Student: What is the target, and how does the starting design sit on it?

Tutor: The target is a DUF1488 domain-containing protein from Burkholderiaceae, possibly just one domain of it, and the design is a 94-residue minibinder. Every structure and outcome here is a computed prediction, with no experiment to confirm it.

Target sequence: MTPNSLRLTAPVVTDSDSIRFSAYAPGWGYTAYALSAETLRQRLGAADASPQQLLLAFELGKQRLMRAIEQRITNASHGERVTLTPDDLR

Starting design: MNLKEVLKELLKKADDIEAEEDGSPVYMRYMGLSKKEQKKIVKLAKELTKELKKEFKPKEFDVYLLVEDDGSIEIVLLLKSEKAKKRIKEIVEN

Predicted starting complex, target first:
Amino acid sequence: MTPNSLRLTAPVVTDSDSIRFSAYAPGWGYTAYALSAETLRQRLGAADASPQQLLLAFELGKQRLMRAIEQRITNASHGERVTLTPDDLR
Amino acid sequence: MNLKEVLKELLKKADDIEAEEDGSPVYMRYMGLSKKEQKKIVKLAKELTKELKKEFKPKEFDVYLLVEDDGSIEIVLLLKSEKAKKRIKEIVEN
């Protein structure tokens, strides 16, 4: 019911260059996100852009993602997917 | 269809369900859908919203619907009042 209960959906690898997932919580709402392979390599430890490495980086970096998402003051909220940048994951 | 019937149908058709013990949030994902099936799920999501409006004020709930590029669908039902949570909890559990 607070941002501490934020949930992330299972990620989906697209066109081999990004992953997509969503986050939701009762007091927070719902927002769809994307992470490029480049961001996953730069910030979350993906060794390459293979689906296996992108999914592993997402799973191992899940807490960082949740914190970054919780700290964003404004979500797109108008039904559009938000691309998280390397700066969002400092 | 009434609220219970619509929600049960959406739950029955879902490939993935995550539902909190207290009735909110309720997350549903649908995969491998034909275009006809996609339209059916979208129609049911709209019907869910309509039925919720019959029982609750707009500030008591949100229904989110996302249709992905691959045709999969996510629906998230967020209940924002204890009355709405209890009602949805009973439907999900029965």
């Amino acid at each position: 019911m607070t941002p501490n209960s934020l949930r992330l959906t299972a990620p989906v690898v697209t066109d081999s260059d990004s992953i997509r997932f969503s986050a939701y919580a009762p007091g927070w709402g719902y927002t769809a996100y994307a992470l490029s392979a480049e961001t996953l390599r730069q910030r979350l430890g993906a060794a390459d852009a293979s689906p296996q490495q992108l999914l592993l980086a997402f799973e191992l970096g899940k807490q960082r993602l949740m914190r970054a998402i919780e700290q964003r003051i404004t979500n797109a909220s108008h039904g559009e997917r938000v691309t998280l940048t390397p700066d969002d994951l400092r | 269809m009434n609220l219970k019937e619509v929600l049960k149908e959406l739950l029955k058709k879902a490939d993935d369900i995550e539902a909190e013990e207290d009735g909110s949030p309720v997350y549903m994902r649908y995969m491998g859908l034909s275009k006809k099936e996609q339209k059916k799920i979208v129609k049911l999501a709209k019907e869910l919203t309509k039925e919720l409006k019959k029982e609750f004020k707009p500030k008591e709930f949100d229904v989110y619907l996302l249709v992905e590029d691959d045709g999969s669908i996510e629906i998230v039902l967020l209940l924002k009042s204890e009355k709405a949570k209890k009602r949805i909890k009973e439907i999900v559990e029965n």

The binder lays its strands across the target's strands and neighboring loops. Binder Pro25, Tyr27 and Val76 lie against target Tyr24, while binder Tyr64, Leu66 and Val76 meet target Tyr30. Binder Glu74 hydrogen-bonds to target Ser22 and Tyr30, and binder Arg29 to the backbone of target Ala10. Salt bridges join binder Glu20 to target Arg7, and binder Glu68 to target Arg20 and Arg81.

Student: What does L66N do, in the binder's third strand?

Tutor: It is predicted to stabilize the complex. Leucine only rests against target Tyr30, whereas asparagine keeps that contact and adds a hydrogen bond. Tyrosine has a polar hydroxyl as well as a ring, so a small amide may suit it better than a pure hydrocarbon. This design becomes the parent sequence, the best so far, on which further mutations are made and judged.

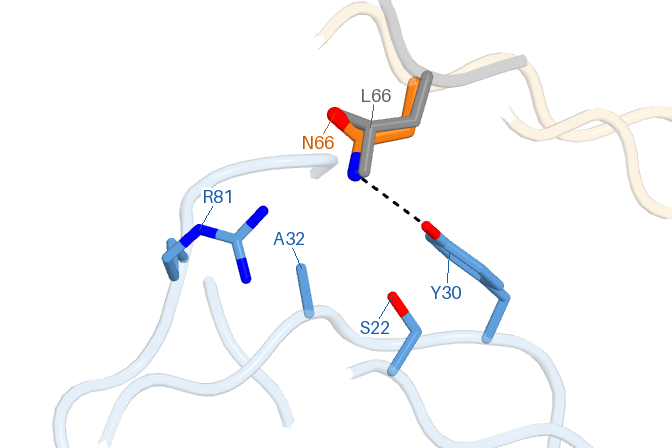
Binder mutation L66N near target Ser22, Tyr30, Ala32 and Arg81, with the old side chain gray, the new one orange and target residues blue. Dashes in these pictures mark polar contacts in a single prediction; the description keeps to bonds found in a majority of the models.

Student: How about E20R, Y64R and D69Y together?

Tutor: That design is predicted to be severely damaging, and no reliable binding arrangement emerges. In the parent sequence, binder Glu20 pairs with target Arg7, binder Tyr64 lies on target Gly29 and Tyr30, and binder Asp69 grazes target Arg20. Putting an arginine opposite Arg7 could turn attraction into repulsion, but any of the three mutations may contribute.

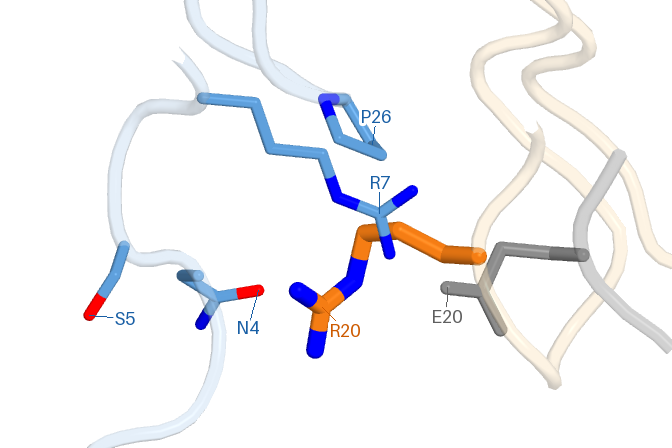
E20R laid onto the earlier design's pose, near target Asn4, Ser5, Arg7 and Pro26.

Student: And E68F?

Tutor: It is predicted to destabilize the complex greatly, leaving the binder's placement uncertain. Glu68, in the third strand, forms salt bridges with target Arg20 and Arg81. A neutral phenyl ring can replace neither, which is the likely cost.

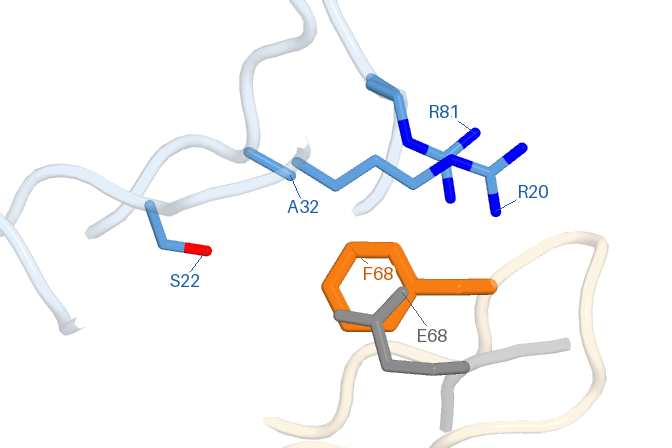
E68F beside target Arg20, Ser22, Ala32 and Arg81.

Student: What happens with D70E, S72E and E74D?

Tutor: The combination is predicted to be damaging, and its docking is unresolved. Before the change, binder Asp70 reaches from a loop to pair with target Arg20, Ser72 has no steady partner, and Glu74 bonds to target Ser22 and Tyr30. Both existing acids keep their charge but change length, so reach may matter, although the added glutamate could also be responsible.

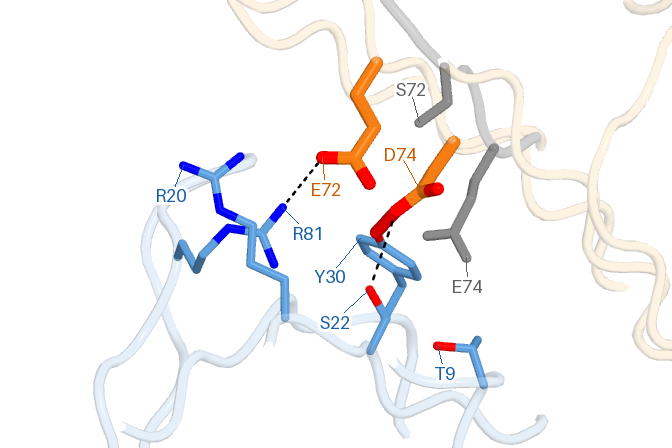
E74D and S72E with target Thr9, Arg20, Ser22, Tyr30 and Arg81.

Student: What about Y27W with Y64I?

Tutor: Heavy destabilization of the complex is predicted, with no dependable fit. Binder Tyr27, in the second strand, sits against target Thr9 and Tyr24, and binder Tyr64 covers target Gly29 and Tyr30. Tryptophan enlarges one ring while isoleucine removes the other, and this design cannot separate the two effects.

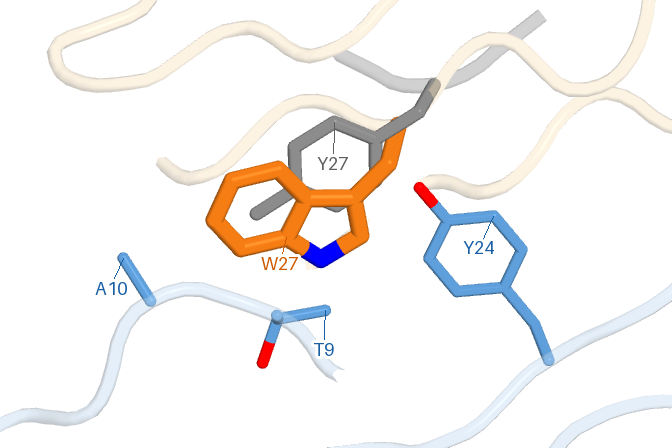
Y27W next to target Thr9, Ala10 and Tyr24.

Student: How does E74K fare?

Tutor: It is predicted to be very damaging, and the binder finds no clear position. Glu74, in the fourth strand, accepts hydrogen bonds from the hydroxyls of target Ser22 and Tyr30. Lysine cannot act as that acceptor, and it brings positive charge near target Arg20 and Arg81. Both probably count against it.

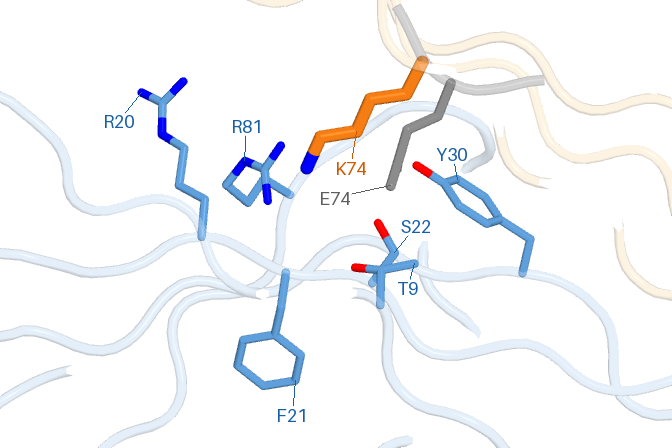
E74K among target Thr9, Arg20, Phe21, Ser22, Tyr30 and Arg81.

Student: And Y27D?

Tutor: The complex is predicted to be strongly destabilized, and its geometry is in doubt. Tyrosine offers a broad surface to target Thr9 and Tyr24. Aspartate is short and charged, so it would presumably cover less of that patch and be costly to shield from water.

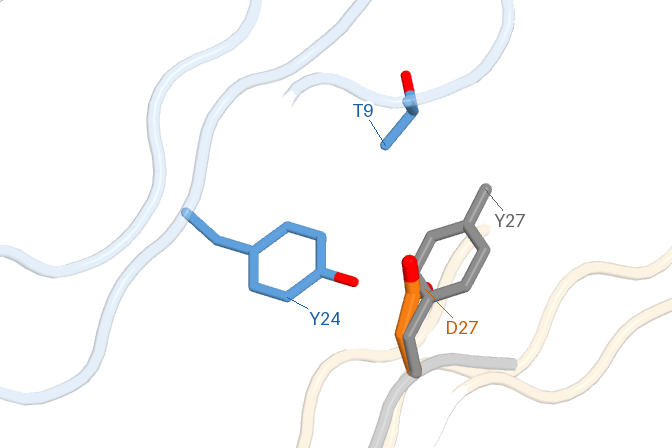
Y27D laid onto the earlier design's pose, beside target Thr9 and Tyr24.

Student: What if Y27W is paired with N66I?

Tutor: That pair is predicted to be highly damaging, with no trustworthy model of the bound state. Isoleucine's side chain cannot make binder Asn66's hydrogen bond to target Tyr30, and tryptophan may crowd target Thr9 and Tyr24. Both designs containing Y27W fare badly, but each carries a second mutation, so its own effect is unknown.

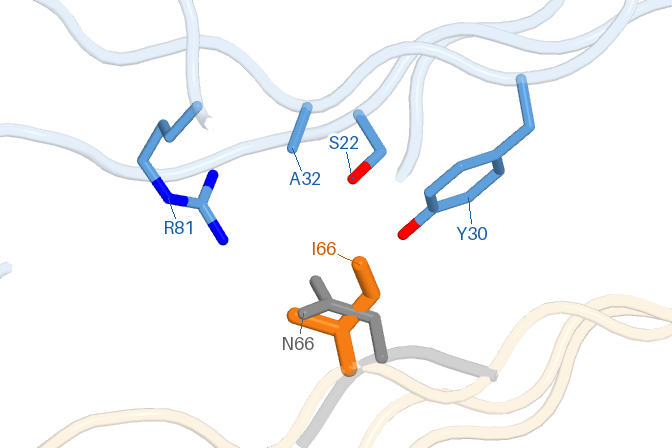
N66I near target Ser22, Tyr30, Ala32 and Arg81.

Student: What comes of N66D, D70L and L78K?

Tutor: Together they are predicted to destabilize the complex sharply, and the binder has no settled orientation. Binder position 66 gains a charge beside target Tyr30, position 70 gives up the acid that pairs with target Arg20, and position 78 swaps a hydrophobic contact on target Gly29 for a charged side chain. Each is a plausible cause.

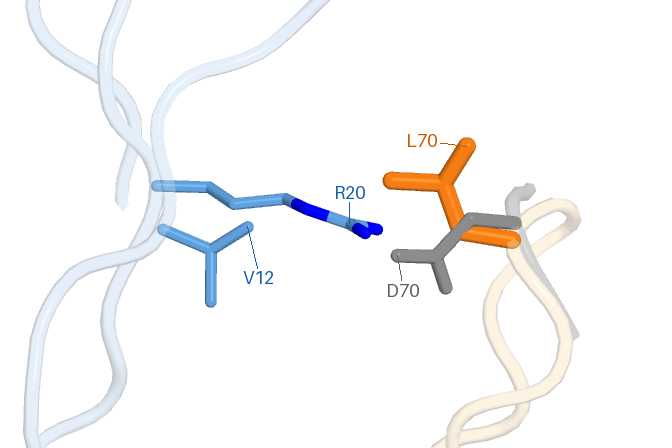
D70L laid onto the earlier design's pose, with target Val12 and Arg20.

Student: What does Y64L do alone?

Tutor: It is predicted to be severely damaging, and how the partners meet becomes unclear. Tyr64, in the third strand, spreads over target Gly29 and Tyr30. Glycine has no side chain, so a flat ring can lie close to its backbone. Leucine is hydrophobic too, but probably lacks the shape and reach.

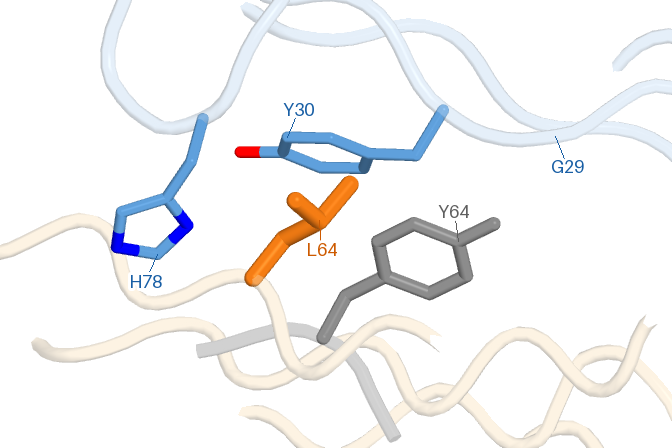
Y64L beside target Gly29, Tyr30 and His78.

Student: And P25S, in the binder's second strand?

Tutor: This mutation is predicted to be advantageous, and it joins the parent sequence. Proline touches target Tyr24 and Pro26, while serine touches only Tyr24, and binder Glu20 also stops resting against target Arg7. Those contacts do not explain the gain. One possibility is that serine, with its backbone NH and greater freedom, suits the strand better.

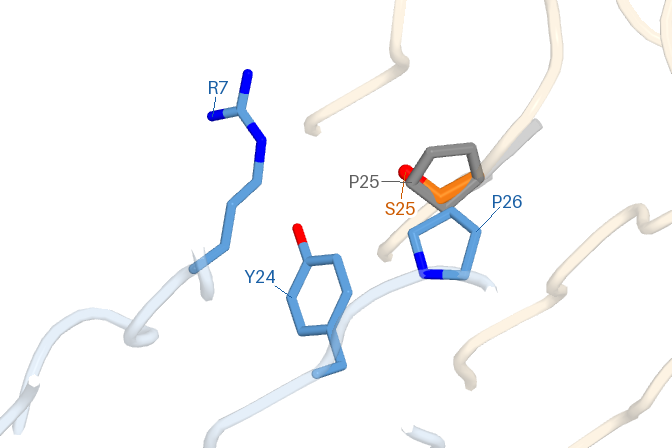
P25S near target Arg7, Tyr24 and Pro26.

Student: What about E18S, in the first strand?

Tutor: It is predicted to be tolerated, with essentially no change, so the parent sequence keeps its glutamate. At this stage Glu18 only brushes target Arg7 and Tyr24, and serine brushes Tyr24 alone. There seems to be little to lose in this pose.

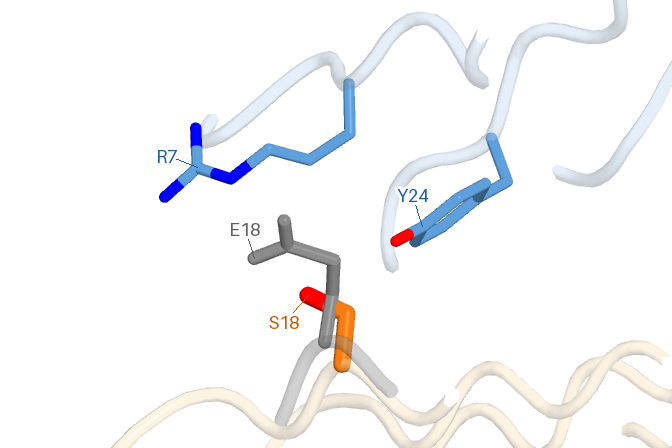
E18S with target Arg7 and Tyr24.

Student: How does Y64L behave now that Ser25 is present?

Tutor: Again it is predicted to destabilize the complex greatly, with no convincing bound arrangement. Binder Tyr64 covers target Gly29 and Tyr30 in this parent sequence too, and the repeat strengthens the inference that its ring matters.

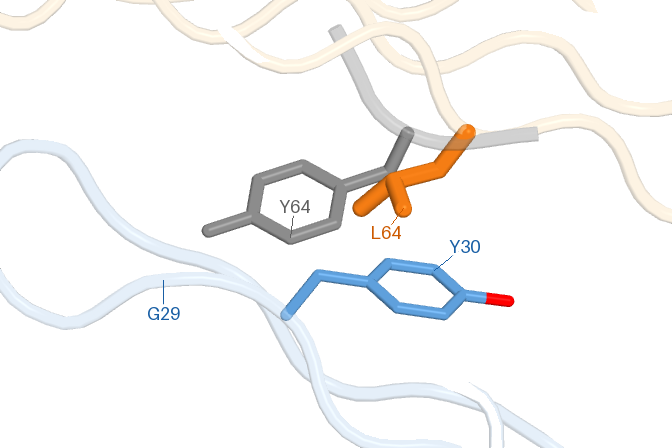
Y64L against target Gly29 and Tyr30.

Student: What do E68D and V76M do together?

Tutor: They are predicted to be strongly advantageous, and both enter the parent sequence. Binder Asp68 keeps the salt bridges to target Arg20 and Arg81 and also lies against Arg20. Binder Met76, in the fourth strand, meets target Tyr24 and Tyr30 as valine does, but with a longer, flexible side chain that can mold to rings.

The whole binder shifts. Its Glu18 now touches target Thr9 and bonds to the Ala10 backbone, and its Glu20 bonds to target Tyr24. Meanwhile binder Tyr27 leaves target Tyr24, Leu78 leaves target Ala25, and Asn66 loses its hydrogen bond to target Tyr30. The gain may come from this reseating, and neither mutation can be credited alone.

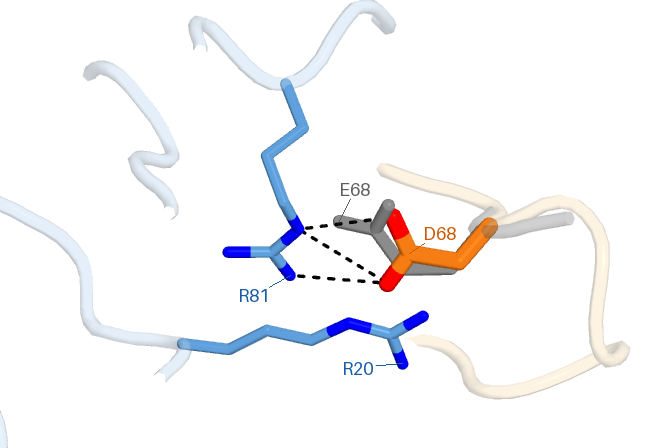
E68D with target Arg20 and Arg81, the old binder laid onto the new pose.

Student: What about Y27F, L78M and E93N?

Tutor: The trio is predicted to stabilize the complex and is carried into the parent sequence. Binder Phe27 keeps the contact with target Thr9 without a hydroxyl. Met78, in the fourth strand, reaches target Ala25 as well as Gly29, and binder Met31 newly meets target Val12. Helical position 93 has no steady target contact before or after. Better hydrophobic packing is a reasonable explanation, though the individual shares are unknown.

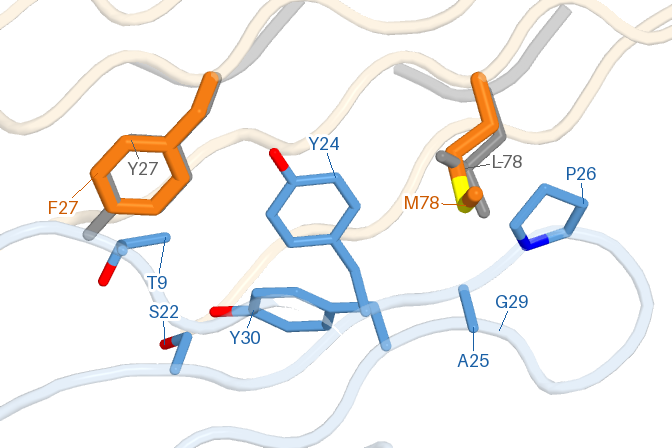
L78M and Y27F with target Thr9, Ser22, Tyr24, Ala25, Pro26, Gly29 and Tyr30.

Student: And D68Y?

Tutor: It is predicted to be very damaging. Tyrosine touches target Val12 and Arg20 and hydrogen-bonds to Ser22, but both salt bridges vanish. Binder Arg29 also loses its bond to the target Ala10 backbone, Met31 leaves target Val12, and Glu20 no longer rests against target Arg7. Taken with E68F, this suggests that the two arginines want an acid here rather than a ring.

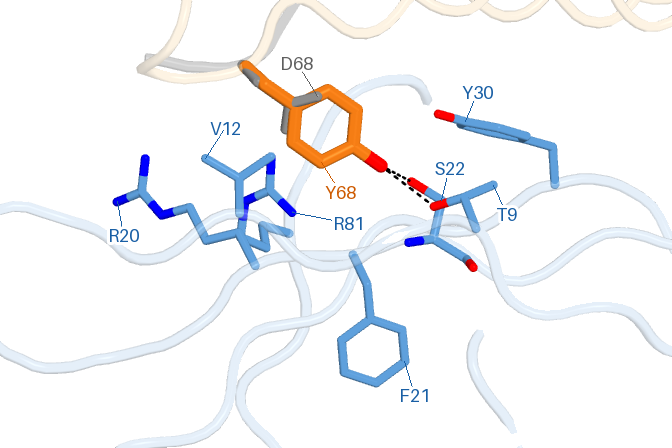
D68Y with target Thr9, Val12, Arg20, Ser22, Tyr30 and Arg81, the old binder laid onto the new pose.

Student: How do E20R, Y64F and E74D fare?

Tutor: Destabilization of the complex is predicted. The arginine at binder position 20 sits close to the like charge of target Arg7, losing glutamate's salt bridge there and its bond to target Tyr24. Binder Asp74 keeps a salt bridge that Glu74 now makes with target Arg81, but loses the bonds to Ser22 and Tyr30. Binder Phe64 still covers target Gly29 and Tyr30.

Elsewhere, binder Phe27 gains target Tyr30 and Asn66 bonds to the target Gly79 backbone, while Met31 leaves target Val12. The lost polar contacts are the likeliest cause, but no mutation is isolated.

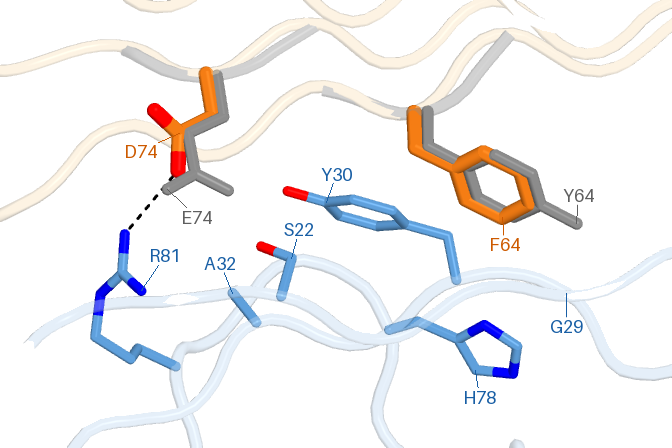
E74D and Y64F with target Ser22, Gly29, Tyr30, Ala32, His78 and Arg81.

Student: What does M78Y do?

Tutor: It is predicted to be damaging. Methionine lies on target Ala25 and Gly29. Tyrosine keeps both, bonds to their backbones and reaches Tyr24 and Pro26. Binder Arg29 gains a bond to target Thr9 and Tyr64 touches target His78, while Glu20 loses its packing against target Arg7. The contacts do not account for the decline, a reminder that touching more need not mean fitting better.

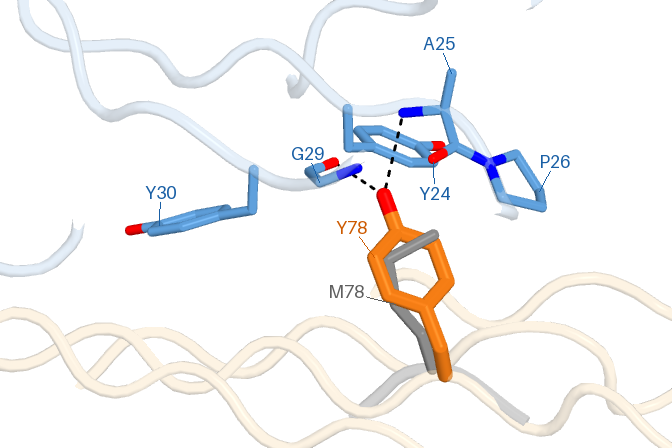
M78Y among target Tyr24, Ala25, Pro26, Gly29 and Tyr30.

Student: And N66Q?

Tutor: It is predicted to be tolerated, with no real gain, so Asn66 stays. The longer amide keeps target Tyr30 and reaches Ala32, and binder Ser25 and Met78 pick up target Tyr24. Either amide appears to serve in this pose.

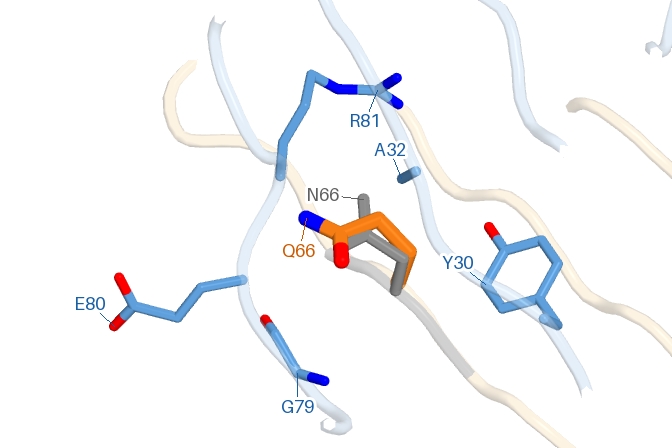
N66Q beside target Tyr30, Ala32, Gly79, Glu80 and Arg81.

Student: Which design is best overall?

Tutor: The one carrying P25S, Y27F, L66N, E68D, V76M, L78M and E93N. It is predicted to be strongly advantageous compared with the start, and its interface is modelled with confidence.

Final design: MNLKEVLKELLKKADDIEAEEDGSSVFMRYMGLSKKEQKKIVKLAKELTKELKKEFKPKEFDVYLNVDDDGSIEIMLMLKSEKAKKRIKEIVNN

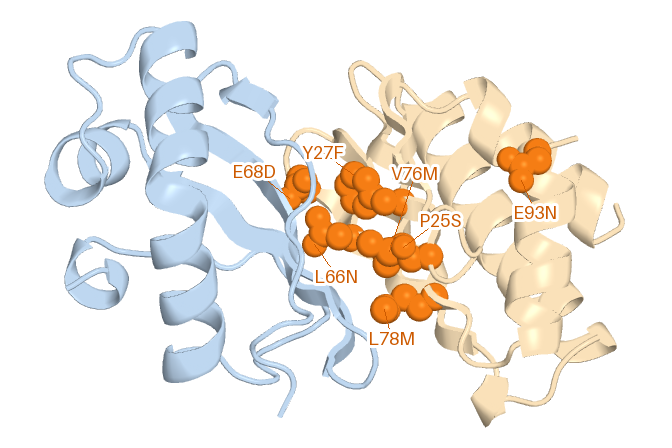
The whole final complex, with the target pale blue, the binder pale orange and side chains that differ from the start as orange spheres.

Student: So what does this target want from a binder?

Tutor: The predictions favor acids facing its arginines. Binder Asp68 pairs with target Arg20 and Arg81, Asp70 with Arg20, and Glu20 with Arg7. At position 74 they favor glutamate, long enough to bond to target Ser22 and Tyr30 while pairing with Arg81.

Beside those charges, they favor a ring at binder position 64 over target Gly29 and Tyr30, an amide at 66, and a ring at 27 against target Thr9. Methionines at 76 and 78 cover target Tyr24, Tyr30, Ala25 and Gly29, though both arrive with other mutations. Binder Glu18 and Arg29 hold the target Ala10 backbone, Met31 meets target Val12, and serine is preferred to proline at binder position 25.

They disfavor aromatics at binder position 68, lysine at 74, aspartate at 27, leucine at 64 and tyrosine at 78. Arginine at 20 also looks unfavorable, although that inference rests on combined mutations.